Client: The target is a STAS/SEC14 domain-containing protein from Nonlabens: MRPIKYIELGYAEIFIFQDYLINQIKDGVTVSMEHVHVLRDIIEENFGDRDLVYISNRVGSYSVDPLVYPQVTLIDNLLGMAIITDNVLHEKSVQFEQLFYKRELKVFKTFEDSIAWAAGLVRKAKEAARLE

The starting antibody Fv, numbered sequentially along its heavy chain (HC) and light chain (LC), is: VH: DVQLQESGPSLVKPSQTLSLTCSVTGDSIKVPGFSWIRKFPGNRLEYMGYVIIQGNTKYNPSLKSRISITRDTSKNQYYLDLNSVTTEDTATYYCANLLDNYWGQGTLVTVSA VL: DIVLTQSPATLSVTPGNSVSLSCRASQSIRKLLHWYQQKSHESPRLLIKAASRLESGIPSRFSGSGSGTDFTLSINSVETEDFGMYFCQQSYTSNYTFGGGTKLEIK

Structure prediction before any mutation:
């Protein structure tokens, strides 16, 4: 995989691709509203109004303030969230995250499967836009 | 769908604790949490705080020393406790989820000697 | 705290005319501004999310615009059912705040 752009934030690494981004959050971080605002700026700068999928590669142990998920839902062109993990405890916590995040959310064990799913979401949104 | 109803005393004496209950009915599993909002005489609205179903809270900093928002998931109820009230706490109190647009009917609480 | 200043405080209008309500934030809140209507003896009702996203079931005569610090709620051809209070609310910070409100009343 070759990203268009790499962004180092100190607390996370973001890899920008054509129709998705991959975010890797470091150990010990608590994701809060300020991190969402940074993400929103990155999305606006690199995608504008183009549809994208957010891919969370959960390689580290970090926590998310659940009040964040309604805010992420307000990013209009962010179609959904993929979570990459093979940790059973992470799969259980995703069930709670699905209650808060009102758009498409799915867990994967591999980048390949998550990217295929992301491509499917973008294609579906393009098809819906043509039908109006 | 989800319905919210506030209950509790309509009159509280200064220095006491104002305690209110939000009873939630309907398909509440799909709503991750609830806020308390109050409307003062003169139509000013104030966000007081939020509690999610896991118990995590976020409070308005101006109230943080006096406020507690809790829940009882077995009863599907959410609670507001506001300590050391004064007449300035007289307001109509709402439980709500702002962005999902669920609001209770509101309950007027008067703080008077 | 982010202060939201609504103007005018009261707006008198004859049904059929169009109006605009202003909300100004003390700092940029991007598009994280929401509009509510509250009629007498009722709870607030969400009209518009994220500056311009019209909620389901809200008449299309309502619209919202703006970003940053300046936001507008517009009502084309006001109907008698539209009279009441209108509030803006920001969700840019976790300490949500409301504007002081605009009362829409019959002229």

Consultant: All structures and effects on binding here are a model's predictions, with nothing measured in an assay.

Client: What does HC G33Y do in the first trial?

Consultant: It is expected to enhance affinity and enters the parent sequence. The CDR-H1 glycine has no steady target contact, whereas tyrosine rests against target F100. HC L99 also gains target P70 and F100, and HC D100 forms a salt bridge with target K102, although HC K30 and HC K58 lose contacts. Having a side chain here may help seat the heavy chain on this hydrophobic surface.

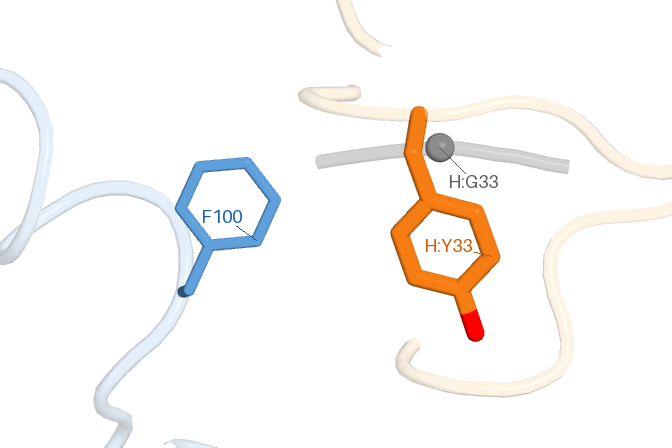
HC G33Y beside target F100, with the old side chain gray, the new one orange and target residues blue. The close-ups each come from a single predicted structure, whose polar contacts are dashed; some don't hold up in repeat predictions, and the text doesn't count them.

Client: What about LC R30S, in CDR-L1?

Consultant: Predicted affinity is about the same, so arginine stays. It lies against target R40 and forms salt bridges with target D41 and E44, while serine only grazes R40. Those bridges may be worth little overall, as is common for charges exposed to water.

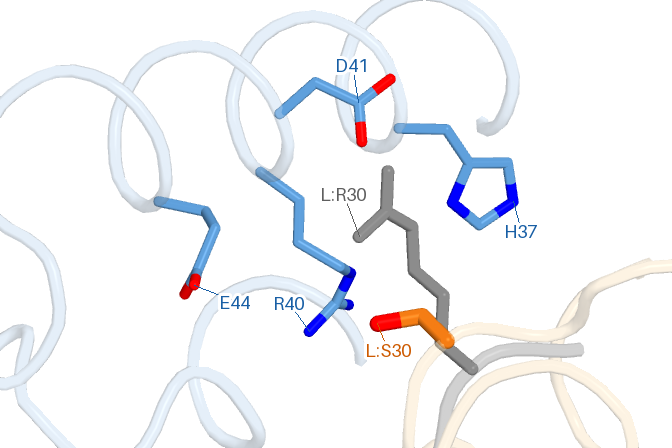
LC R30S with target H37, R40, D41 and E44.

Client: And HC P32Y + LC Y96L?

Consultant: The pair is expected to be neutral and is not kept. In CDR-H1, tyrosine preserves proline's contacts with target L99 and F100 and adds a hydrogen bond to target K102. In CDR-L3, leucine loses a faint contact with target L67. The mutations could each be harmless, or they could offset one another.

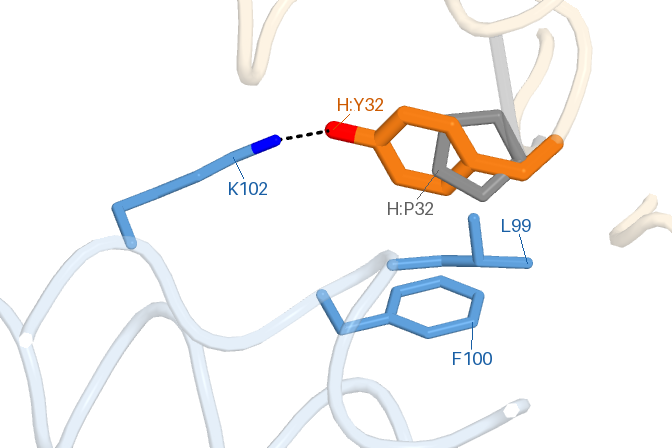
HC P32Y with target L99, F100 and K102.

Client: How does LC L32D fare?

Consultant: It is expected to help, and it joins the parent sequence. This CDR-L1 leucine sits against target R40, Q71 and L74. Aspartate keeps the L74 contact while forming a salt bridge with R40 and a hydrogen bond to Q71. It probably suits the site because it gives those polar side chains a partner, which leucine cannot.

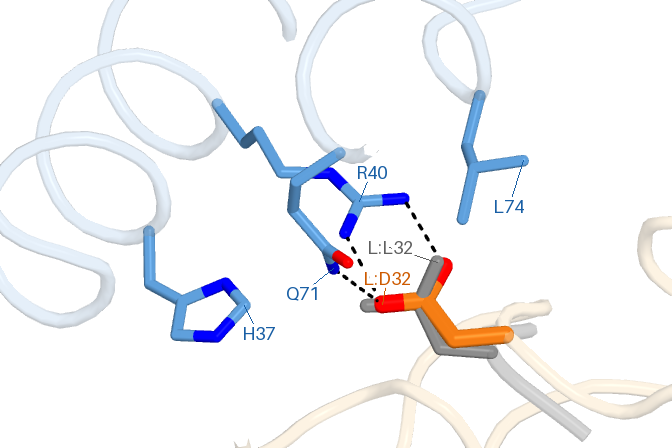
LC L32D among target H37, R40, Q71 and L74.

Client: What happens with HC I52D, in CDR-H2?

Consultant: No real change in affinity is expected, and the parent sequence stands. Isoleucine touches target P66 and F100, while aspartate retains only P66. New contacts from HC Y50 to target P66 and from HC I53 to target F96 may make up the difference.

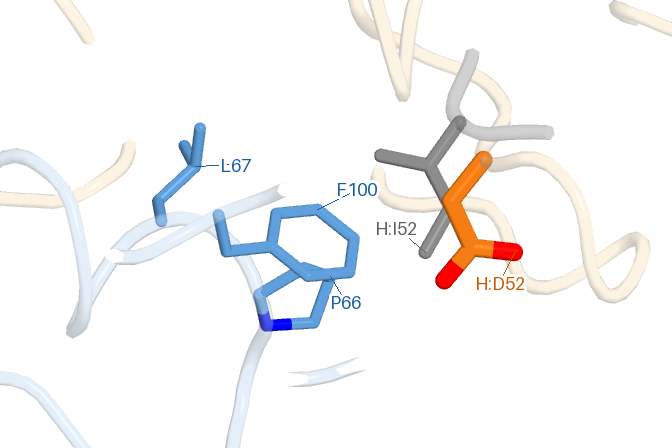
HC I52D with target P66, L67 and F100.

Client: And HC K30R?

Consultant: It is expected neither to help nor to hurt, so lysine remains. Either residue only brushes target L99 from CDR-H1, and exchanging one long, positive side chain for another seems to offer the target nothing new.

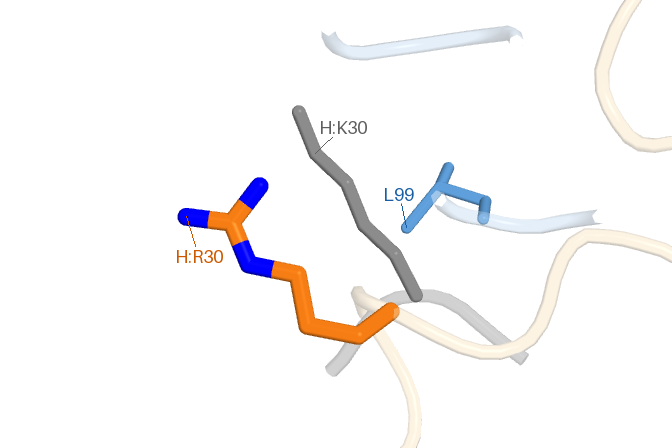
HC K30R near target L99.

Client: What comes of HC Q54W + LC Y92Q?

Consultant: Together they are expected to reduce affinity sharply, and both are dropped. Tryptophan in CDR-H2 meets target F96, as glutamine does. In CDR-L3, the new glutamine keeps tyrosine's packing and backbone hydrogen bond with target H37 and adds another hydrogen bond to it. Nearby, LC R30 loses its salt bridge to target E44 and its contact with target R40. These changes hardly explain so large a loss, and neither mutation can be singled out.

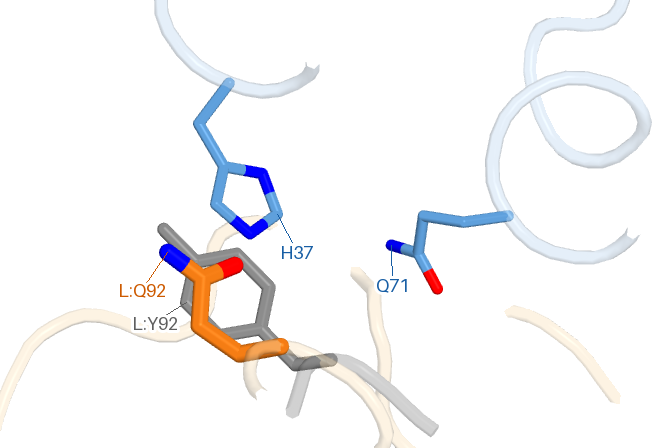
LC Y92Q with target H37 and Q71.

Client: How about LC R30Q?

Consultant: Affinity is expected to hold level, and the mutation is not adopted. Glutamine gives up the salt bridges to target D41 and E44, but hydrogen-bonds to D41 and the backbone of target H37. It also lies against target R40 without placing a positive charge beside it. The gains and losses plausibly cancel.

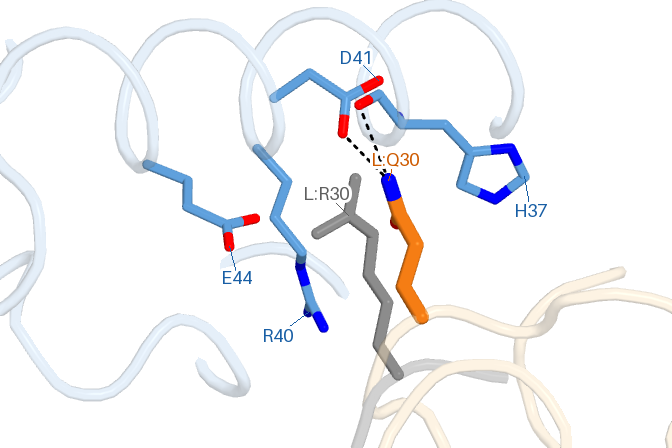
LC R30Q with target H37, R40, D41 and E44.

Client: What does HC Y50L + LC Y92F do?

Consultant: This trial is expected to make little difference, so both tyrosines stay. Leucine in CDR-H2 still reaches target L67. Phenylalanine keeps both the packing and the backbone hydrogen bond with target H37. Neither tyrosine hydroxyl appears essential in this parent sequence.

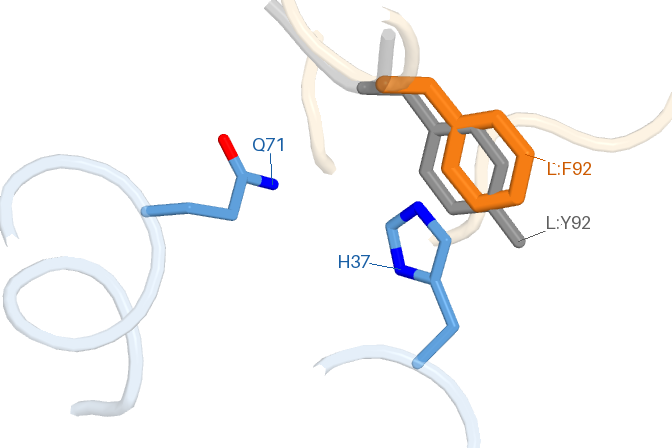
LC Y92F with target H37 and Q71.

Client: What about LC R30S now that LC D32 is present?

Consultant: Again the expected effect is neutral, and arginine is retained. Serine loses the bridges to target D41 and E44, but replaces a like-charge encounter with target R40 by a hydrogen bond. Along with the glutamine result, this suggests the position needs no positive charge.

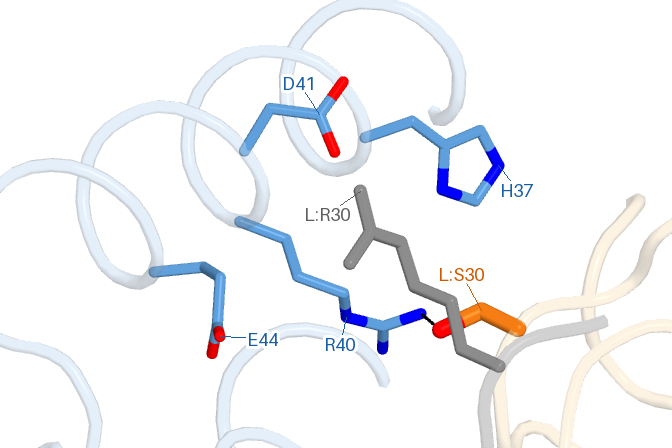
LC R30S beside target H37, R40, D41 and E44.

Client: And HC I52D + HC I53W?

Consultant: This pair is expected to enhance affinity, and both mutations go into the parent sequence. Aspartate again keeps target P66 and lets go of target F100. Where HC I53 scarcely reaches target F96, tryptophan lies against both F96 and F100. HC I29 also gains target F96 and L99, HC P32 trades target L99 for Y69, and HC Q54 leaves F96. Since HC I52D alone is neutral, the large ring meeting two phenylalanines is the likely source of the gain, though it may depend on the aspartate beside it.

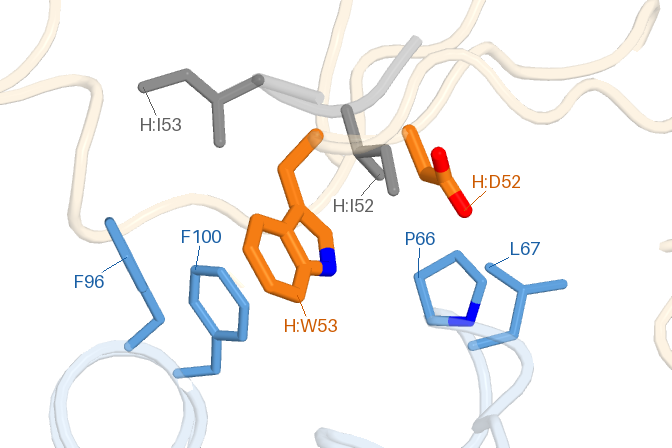
HC I52D + HC I53W with target P66, L67, F96 and F100.

Client: How does HC Y33D turn out?

Consultant: It is expected to leave affinity much as it is, so tyrosine stays. In this parent sequence, the ring contacts target P66 and L67 rather than F100. Aspartate keeps P66, which HC P32 now touches too. The earlier benefit of replacing glycine therefore may not require an aromatic ring.

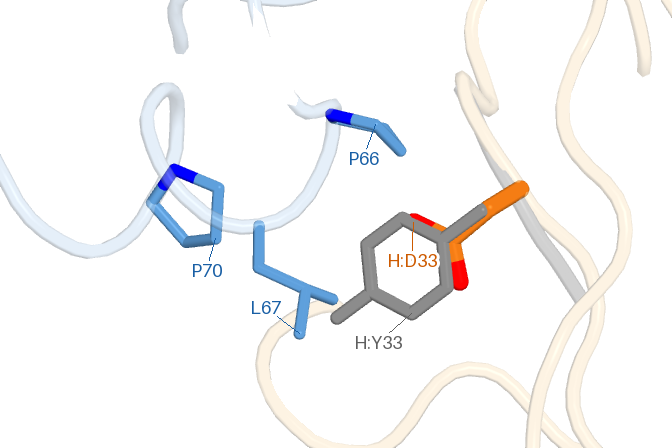
HC Y33D with target P66, L67 and P70.

Client: What about LC S91M, in CDR-L3?

Consultant: It is expected to hurt badly and is discarded. Serine hydrogen-bonds to target Q71 through both backbone and side chain. Methionine loses these bonds and leans on target L74 instead. Across the interface, HC I29 loses target F96 and L99, and HC K30 loses its backbone bond to target K102. A bulkier, nonpolar residue may both leave Q71 unsatisfied and shift the antibody.

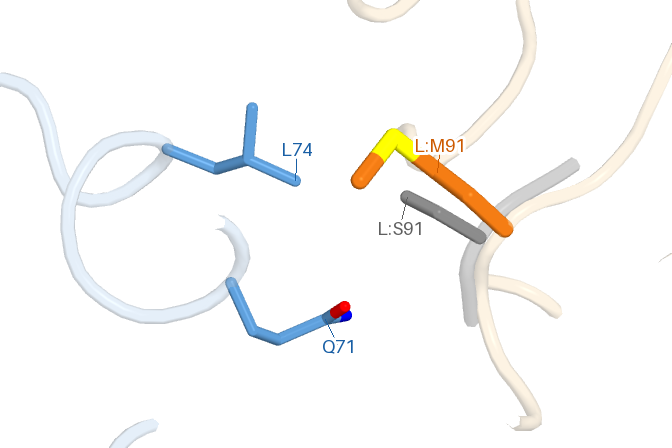
LC S91M with target Q71 and L74.

Client: And LC S91I?

Consultant: Isoleucine is expected to reduce affinity, though less severely than methionine, and serine stays. It likewise exchanges the bonds to target Q71 for contact with target L74, with the same heavy-chain losses. Both trials suggest that added hydrophobic contact cannot replace the fit of a small polar residue here.

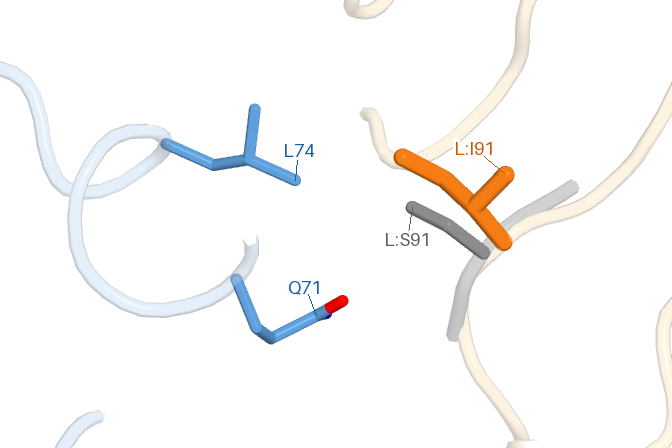
LC S91I with target Q71 and L74.

Client: What is the result of HC P32Q + LC Y96V?

Consultant: The combination is expected to reduce affinity greatly, so neither is kept. Proline contacts target Y69 and F100, and tyrosine contacts target L67, while neither replacement has a steady partner. HC I29 and HC K30 lose contacts as well. The neutral HC P32Y + LC Y96L trial preserves packing at HC position 32, which hints that this packing matters, but no trial separates the two positions.

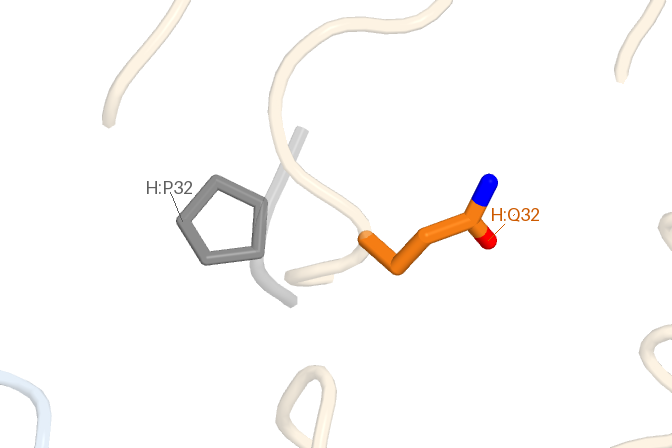
HC P32Q, with the old binder laid onto the new pose and no target residue close enough to draw.

Client: How about LC T93P?

Consultant: It is expected to hurt a great deal, and threonine remains. Both residues make only glancing contact with target M33, and HC P32 loses target Y69, so the contacts explain little. Proline restricts the backbone and removes its amide hydrogen, which might disturb CDR-L3 next to the residues that bond to target Q71 and H37.

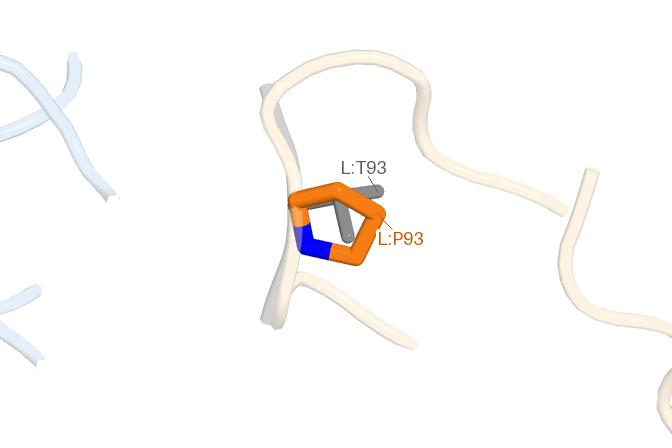
LC T93P, with no target residue near enough to draw.

Client: And HC Y50D?

Consultant: This mutation is expected to reduce affinity steeply and is left out. Tyrosine here covers target P66 and L67 and hydrogen-bonds to target D65, whereas aspartate only skims L67. HC P32 also loses target Y69, and LC S91 loses its backbone bond to target Q71. Since leucine is tolerated in an earlier pair, the likely problems are lost hydrophobic contact and a negative charge near D65.

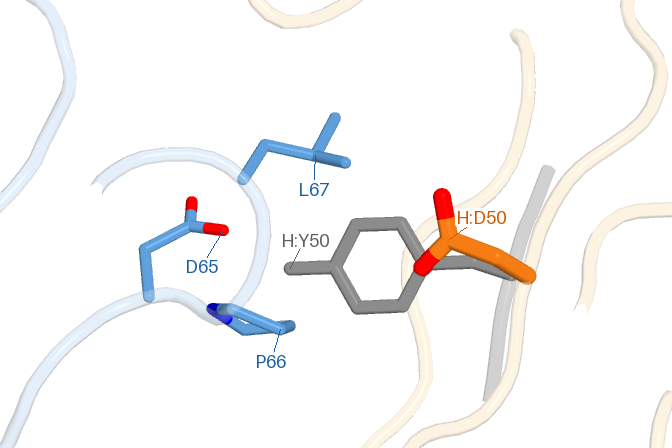
HC Y50D with target D65, P66 and L67.

Client: Which design is best overall?

Consultant: The one carrying HC G33Y + HC I52D + HC I53W + LC L32D. Together these are expected to enhance affinity greatly over the start, and the interface is predicted with confidence.

Its sequence is: VH: DVQLQESGPSLVKPSQTLSLTCSVTGDSIKVPYFSWIRKFPGNRLEYMGYVDWQGNTKYNPSLKSRISITRDTSKNQYYLDLNSVTTEDTATYYCANLLDNYWGQGTLVTVSA VL: DIVLTQSPATLSVTPGNSVSLSCRASQSIRKDLHWYQQKSHESPRLLIKAASRLESGIPSRFSGSGSGTDFTLSINSVETEDFGMYFCQQSYTSNYTFGGGTKLEIK

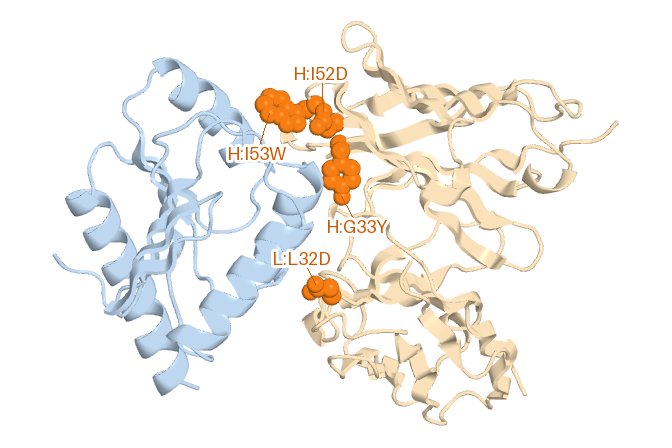
The whole final complex, with the target pale blue, the binder pale orange and side chains that differ from the start as orange spheres.

Client: What does this target want from a binder?

Consultant: The predictions favor a largely hydrophobic heavy-chain surface and a more polar light-chain one. On the heavy chain, that means a large aromatic at HC 53 against target F96 and F100, a residue such as proline or tyrosine at HC 32 against F100, and an aromatic or hydrophobic side chain at HC 50 over target L67. HC 33 does better with tyrosine than glycine, although aspartate also serves.

On the light chain, they favor aspartate at LC 32 for target R40 and Q71, serine at LC 91 for Q71, and probably an aromatic at LC 92 beside target H37. LC 30 accepts several polar residues despite arginine's salt bridges, and HC 52 takes isoleucine or aspartate.

They argue against bulky nonpolar residues at LC 91, proline at LC 93 and aspartate at HC 50. HC Q54W + LC Y92Q and HC P32Q + LC Y96V are also disfavored, with the share of each mutation unresolved.